# Side-chain substitutions in a minibinder against a bacterial four-helix bundle

The target was a bacterial four-helix bundle protein, possibly one domain of a longer chain. Its binding site was a largely nonpolar helical surface bordered by charged residues. The effects on binding described here were estimated from modelled structures and have not been tested experimentally.

Target sequence: MAKFRFQDLEIWQKSIVIGDRLLDIADRLEADKKIRFAEQLRGAALSISNNIAEGSGSDSDREFAQFLNVAKRFCFEDVNMLLGFERRCLITRRWKRRIV

Starting 94-residue minibinder: HFKVKHFIKVIRAILELGGYGGFKEAEEAAEAVEKELEEAKESGESSEEEKEELEIAKLILLLFILFFEFDRIPKEWLEEGKREPFPKPEPREA

Predicted structure:
Amino acid sequence: MAKFRFQDLEIWQKSIVIGDRLLDIADRLEADKKIRFAEQLRGAALSISNNIAEGSGSDSDREFAQFLNVAKRFCFEDVNMLLGFERRCLITRRWKRRIV
Amino acid sequence: HFKVKHFIKVIRAILELGGYGGFKEAEEAAEAVEKELEEAKESGESSEEEKEELEIAKLILLLFILFFEFDRIPKEWLEEGKREPFPKPEPREA
């Protein structure tokens, strides 16, 4: 049986790997009693891949592009979340010592 | 060789270059971090904190790479109703 066409997209494949790593970080946050931050990260973890997959089912290239634009914005939202967690020393302490 | 101070400079360079230059810088940085992470795992001398910093750095760089992959999508597809919706058949990236 052929797999879904969106699984052949490199952007989807990369987004799945990223999502898996975000879920690993969320599990560590939860183990460290940072439940609400873990839940926030889990909510974001598959946002990129979900939008790629949903958009691939669109009837038109225009609709697909709208989903890809949303997925693109989630890339920077995820970066912002990781940088914010680093600043708050939720996932590593060495970046707490600011280097300017 | 990975250091937090250097990583911040790499992020700044990626953002200032943008486009293909930013993509290339992010790719090179991600490869360097991955190599350092593998060495840290094999040596057994690196702290858990050091390995986690490398994993976070790698993840941020992968997100930049993915962003630049999306940035190669023709803008006509992203701007509903403004342009011809079907860009050239074979946009090239390398």
């Amino acid at each position: 049986m052929a797999k879904f066409r969106f699984q052949d997209l490199e952007i989807w494949q990369k987004s799945i790997v990223i999502g898996d790593r975000l879920l690993d970080i969320a599990d560590r946050l939860e183990a460290d009693k940072k439940i609400r931050f873990a839940e926030q990260l889990r909510g974001a973890a598959l946002s990129i891949s979900n939008n790629i997959a949903e958009g691939s089912g669109s009837d038109s290239d225009r609709e697909f592009a709208q989903f890809l634009n949303v997925a693109k914005r989630f890339c920077f939202e995820d970066v912002n979340m990781l940088l914010g967690f680093e600043r708050r020393c939720l996932i590593t302490r060495r970046w707490k010592r600011r280097i300017v | 060789h990975f250091k937090v101070k250097h990583f911040i400079k790499v992020i700044r360079a990626i953002l200032e270059l943008g486009g293909y230059g930013g993509f290339k810088e992010a790719e090179e940085a991600a490869e360097a971090v991955e190599k350092e992470l593998e060495e840290a795992k094999e040596s057994g001398e690196s702290s858990e904190e050091e390995k986690e910093e490398l994993e976070i750095a790698k993840l941020i760089l992968l997100l930049f790479i993915l962003f630049f992959e999306f940035d190669r999508i023709p803008k006509e597809w992203l701007e509903e109703g403004k342009r011809e919706p079907f860009p050239k058949p074979e946009p090239r990236e390398a």

In the starting model, binder helix 3 laid L59, I60, L62, L63, F64, L66, F67 and F70 against the target. Each trial modified the best design so far and was compared with it. All substitutions refer to the binder.

## Helices 1 and 3 and the C-terminal loop

In trial 1, the binder bearing A57L was predicted to perform like the starting design. Although the pose shifted, neither side chain at this helix 3 position made steady contact with the target. The substitution was not kept.

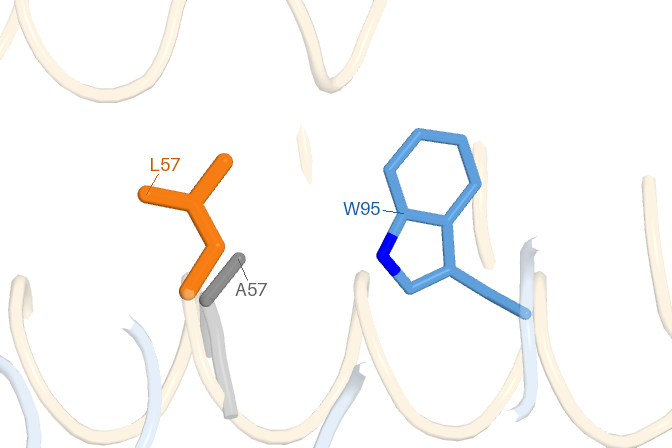
A57L near target W95, with the old side chain gray, the new one orange and target residues blue. These views use one predicted model apiece and draw its polar contacts as dashes; the text goes by what most predictions agree on, which may be fewer bonds.

Introduced together in trial 2, F70S, W77K and F86A impaired predicted binding and were discarded. Binder F70 had occupied a pocket formed by target I11, I48, I52, L68, A71, K72 and C75, whereas serine only grazed I11 and K72. In the loop, F86A removed a contact with target D61, and position 77 had no steady partner in either form. Emptying the pocket was a plausible cause, but this trial did not isolate it.

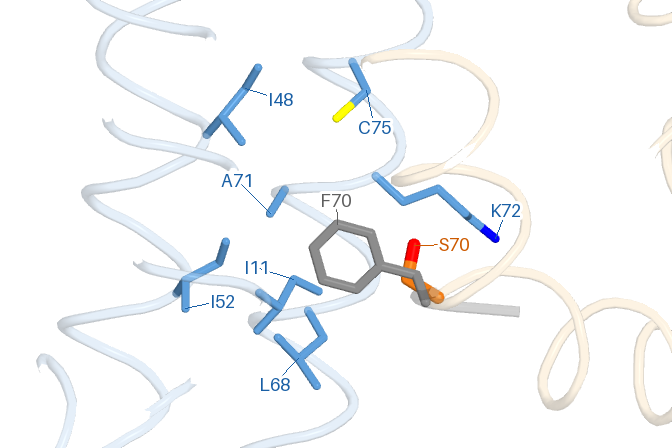
F70S with target I11, I48, I52, L68, A71, K72 and C75.

With V4F, in trial 3, the binder was predicted to bind more tightly. Valine on helix 1 had made no steady contact, but phenylalanine reached target L83 and E86. The added packing apparently outweighed the loss of a salt bridge between binder E53 and target R94 as the pose shifted. This became the best design so far.

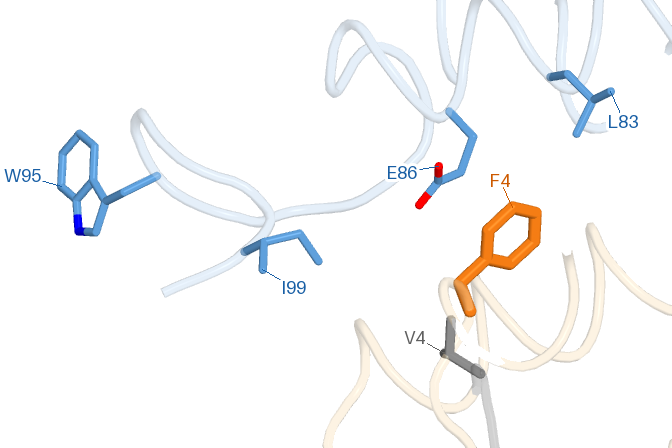
V4F with target L83, E86, W95 and I99.

Trial 4 combined L15Q, E49Y and R92H, a neutral change for predicted binding. Tyrosine 49 packed against and hydrogen-bonded to target R94, while binder E55 lost its salt bridge to target R28. Position 15 still only brushed target F76, and position 92 had no steady contact. None was retained.

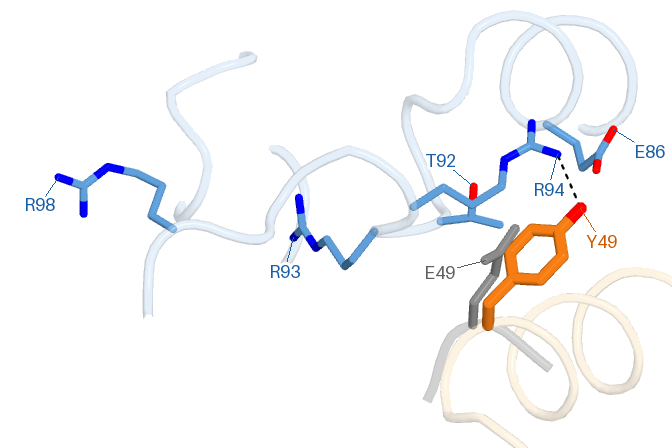
E49Y with target E86, T92, R93, R94 and R98.

## The binding face of helix 3

In trial 5, the binder bearing E53W, E55R and F70Y was predicted to fall far short of the best design so far. It could not be placed on the target with confidence, so its contacts were unknown. E55R put a positive charge where glutamate had paired with target R28, and F70Y altered the pocket residue, but their effects could not be separated. The set was dropped.

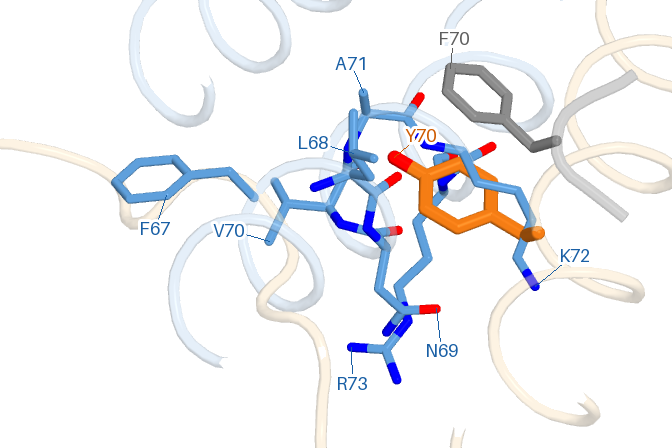
F70Y, with the variant laid onto the earlier pose, near target L68, A71 and K72.

When introduced in trial 6, I56M, F67E and L78V severely impaired predicted binding and were rejected. Methionine 56 reached target I25, and valine 78 lost leucine's faint contact with target R62. Glutamate 67 still lay against target K72 and F76 but no longer C75, and binder F64 also lost target F76. Placing a carboxylate on this largely nonpolar patch may have been costly.

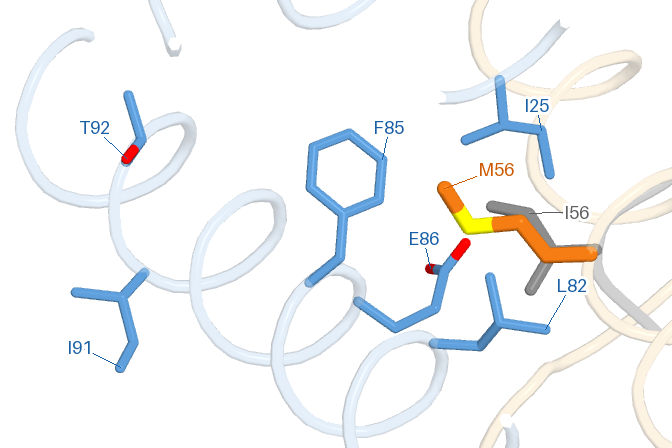
I56M with target I25, L82, E86 and I91.

With F70Y alone, in trial 7, the binder was expected to bind far less tightly, and phenylalanine was kept. Tyrosine preserved the pocket contacts except target L68, while binder E55 lost target R28 and binder F67 lost target C75. These modest changes hardly explained so large a drop. The added hydroxyl was probably difficult to accommodate in a snug, mostly nonpolar pocket.

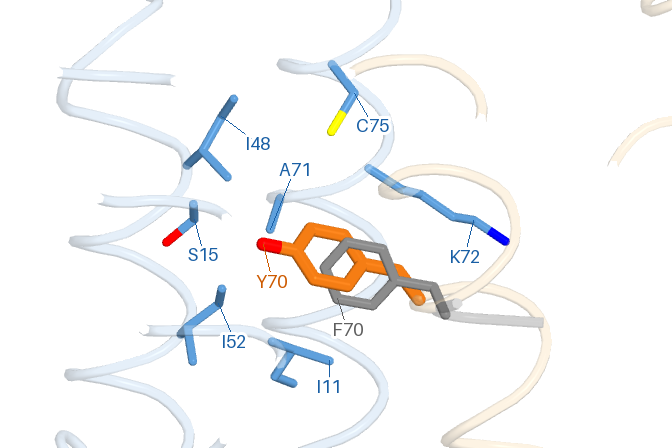
F70Y with target I11, I48, I52, A71, K72 and C75.

The combination of I56T, F70D and E79D in trial 8 was a setback for predicted binding and was discarded. Threonine 56 hydrogen-bonded to target E86, and position 79 remained without a steady partner. In a shifted pose, aspartate 70 retained only target I11 from the pocket, hydrogen-bonding to its backbone, and approached the like charge of target E10. The new polar bonds seemingly could not replace the lost nonpolar packing.

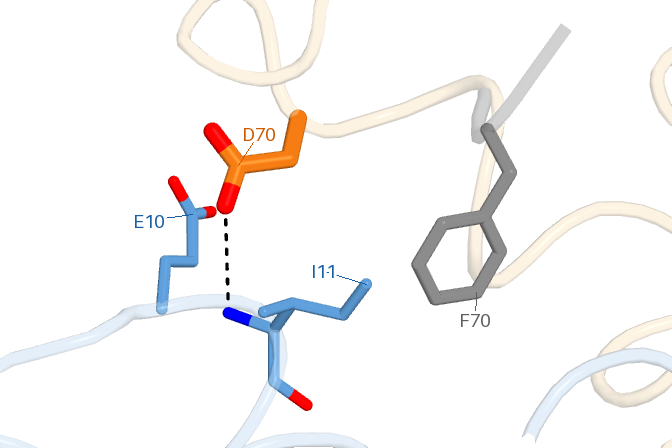
F70D, with the old binder laid onto the new pose, near target E10 and I11.

In trial 9, the binder bearing I60L was predicted to underperform the best design so far and was set aside. Both isomers contacted target V79, L82 and L83, although binder F4 lost its contact with L83. Isoleucine branches closer to the backbone, and that shape may have fitted better.

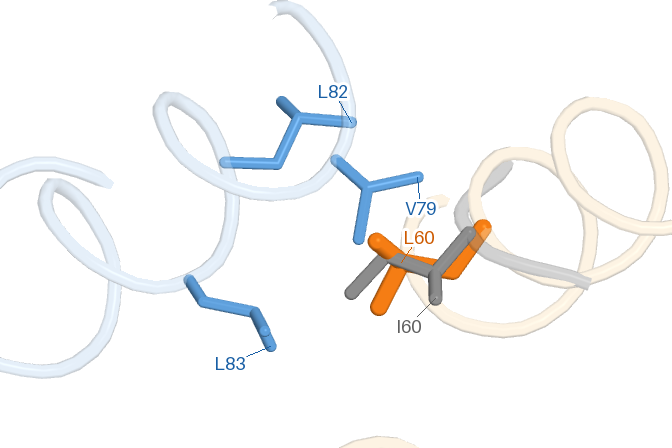
I60L with target V79, L82 and L83.

Introducing E55A, L63K and E79G in trial 10 sharply weakened predicted binding. No reliable pose emerged, and none was kept. Binder L63 had sat centrally against target I18, C75, D78 and V79, where burying lysine would probably be costly despite the nearby aspartate. However, E55A also removed the partner of target R28, and glycine at 79 could have loosened the helix.

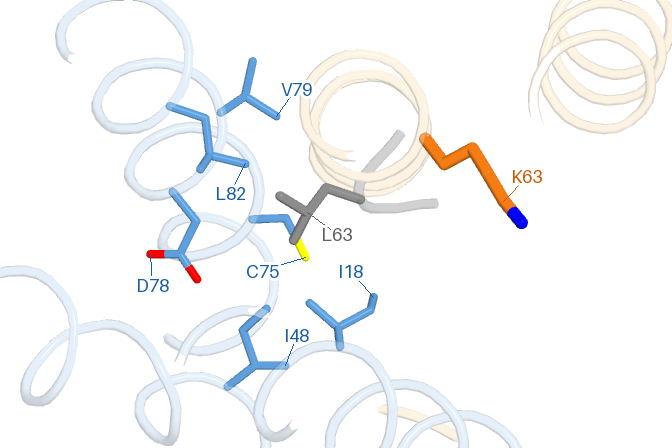
L63K, with the variant laid onto the earlier pose, near target I18, C75, D78 and V79.

With L59V, in trial 11, the binder was expected to bind about as tightly as before. Leucine had touched target R21 and I25, whereas valine touched R21, L22 and L82. One set of nonpolar contacts apparently stood in for another, and leucine was retained.

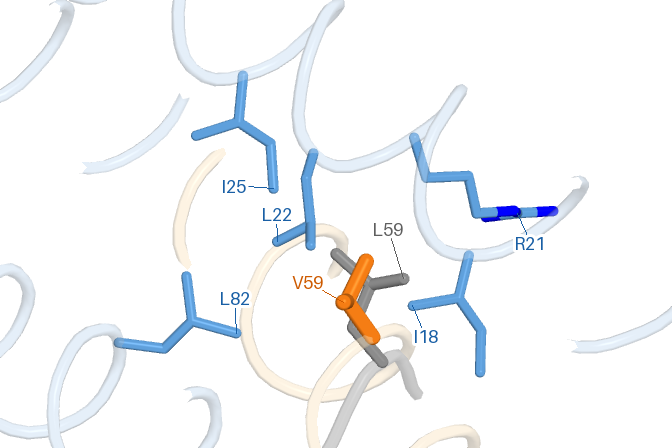
L59V with target R21, L22, I25 and L82.

In trial 12, F67A represented a gain in predicted binding. Alanine gave up target K72 but kept C75 and F76. The pose shifted, bringing binder R83 into a salt bridge with target D61 and binder E84 against target F4, while the bridge from binder E55 to target R28 was lost. Removing the bulky ring may have let the binder settle more favorably. This became the best design so far, carrying V4F and F67A.

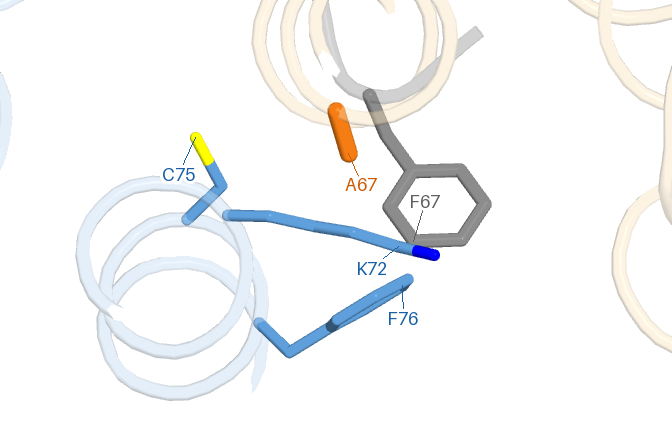
F67A with target K72, C75 and F76.

In trial 13, the binder bearing L66Q, D71H and K88R was predicted to perform worse and was not retained. Glutamine 66 kept leucine's contacts with target S15, I18 and C75, but met target I11 through a hydrogen bond to its backbone. Histidine 71 reduced a salt bridge with target K72 to a hydrogen bond, while arginine 88 paired with target D61. Either the more polar residue at 66 or the lost bridge could have been responsible.

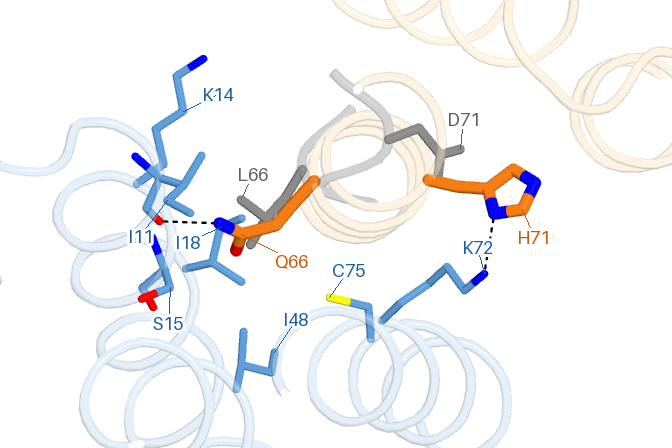
L66Q and D71H with target I11, S15, I18, K72 and C75.

When introduced in trial 14, I60M impaired predicted binding, and isoleucine was kept. The pose shifted, and methionine held target L82 and L83 but lost V79. Together with I60L, this suggested that the patch selected for shape as well as nonpolar character.

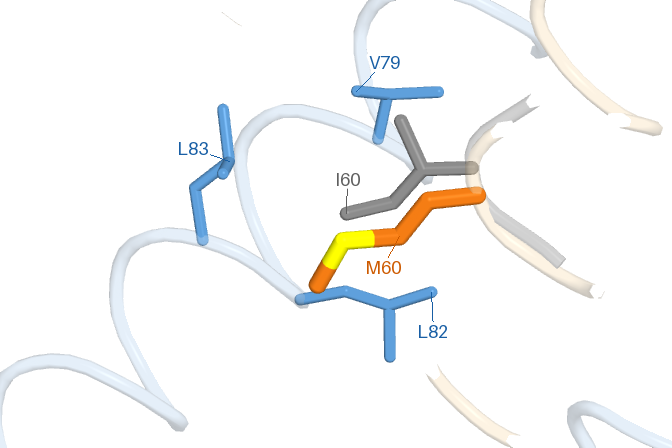
I60M with target V79, L82 and L83.

## The C-terminal loop and the flanks of helix 3

With F86D, in trial 15, the binder was predicted to bind about equally well. This loop phenylalanine no longer had a steady contact. Aspartate hydrogen-bonded to the backbone of target R5, but binder E84 lost its own bond to that backbone and its packing on target F4 and R5. The exchange appeared to cancel out and was not adopted.

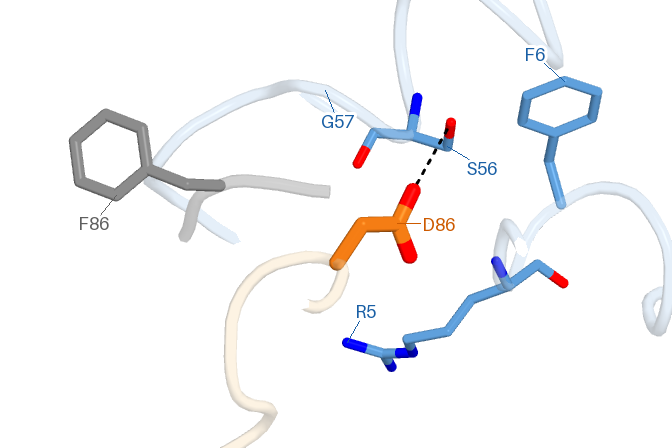
F86D, with the old binder laid onto the new pose, near target R5 and F6.

Trial 16 combined K58E, L66P and P87N, which amounted to a large loss in predicted binding and was rejected. Glutamate 58 turned a like-charge approach to target R21 into a salt bridge, and position 87 had no steady contact. Proline 66 kept target I18 and C75 but lost I11 and S15 as the pose shifted. Lacking a backbone amide hydrogen, proline probably also disrupted the main binding helix.

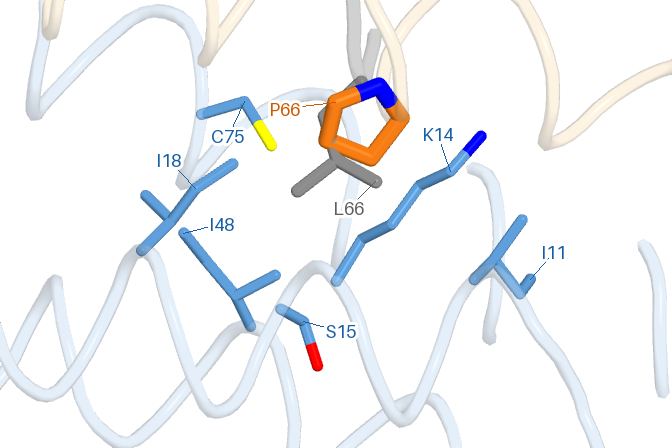
L66P with target I11, S15, I18 and C75.

In trial 17, the binder bearing E52K, P74A and F86D was predicted to outperform the best design so far, and all three were kept. Lysine 52 still lay against target T92 but lost glutamate's salt bridge to target R28. Alanine 74 gained target A65, and aspartate 86 had no steady contact. In the shifted pose, binder I56, W77 and L78 reached target I25, D61 and R62, respectively. Removing a proline may have regularized helix 3, but since only F86D had been tested alone, no single substitution could be credited.

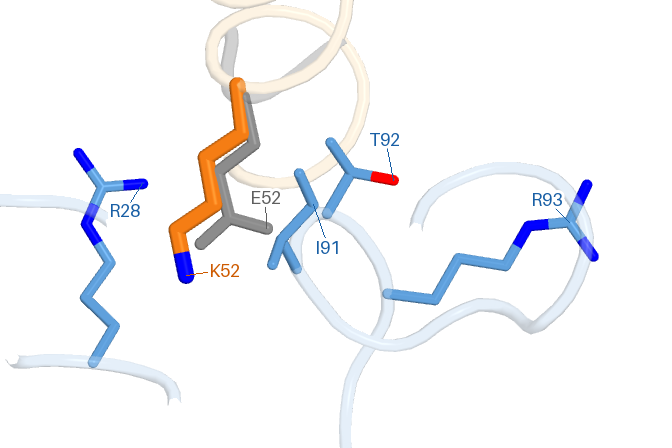
E52K with target R28, I91, T92 and R93.

## The complex and the preferences of the site

The best design overall carried V4F, E52K, F67A, P74A and F86D. Its interface was modelled with confidence, and its predicted binding was far better than that of the starting design.

Final sequence: HFKFKHFIKVIRAILELGGYGGFKEAEEAAEAVEKELEEAKESGESSEEEKKELEIAKLILLLFILAFEFDRIAKEWLEEGKREPDPKPEPREA

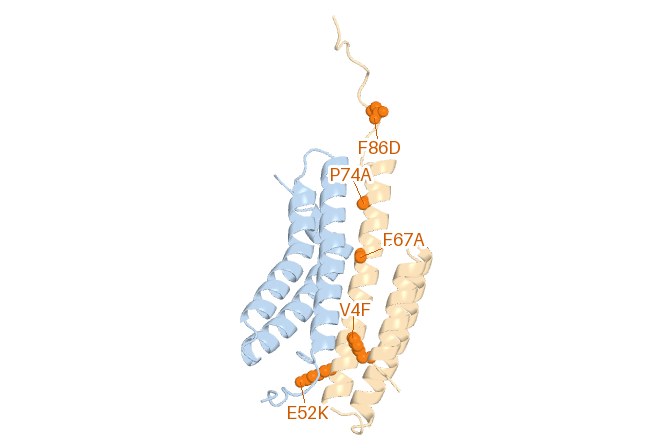
The final complex, with the target pale blue, the binder pale orange and side chains differing from the start as orange spheres.

The predictions favored a continuous nonpolar face on binder helix 3. They preferred phenylalanine at 70 in the pocket around target I11, I48 and I52, and isoleucine at 60 against target V79, L82 and L83. Leucines at 63 and 66 covered target I18 and C75, although both were replaced only in combination with other changes. Position 59 accepted leucine or valine. Alanine was favored over phenylalanine at 67, whereas phenylalanine at 4 usefully extended the interface to target L83 and E86.

At the rim, binder E69 and D71 paired with target K14 and K72, and binder A74, W77 and L78 lay along the target stretch from D61 to A65. Extra polar contacts at the edges did not reliably improve predicted binding. The models argued against even an added hydroxyl at 70 and against leucine or methionine at 60. Less directly, they also disfavored polar or charged side chains on the nonpolar face and proline within the binding helix.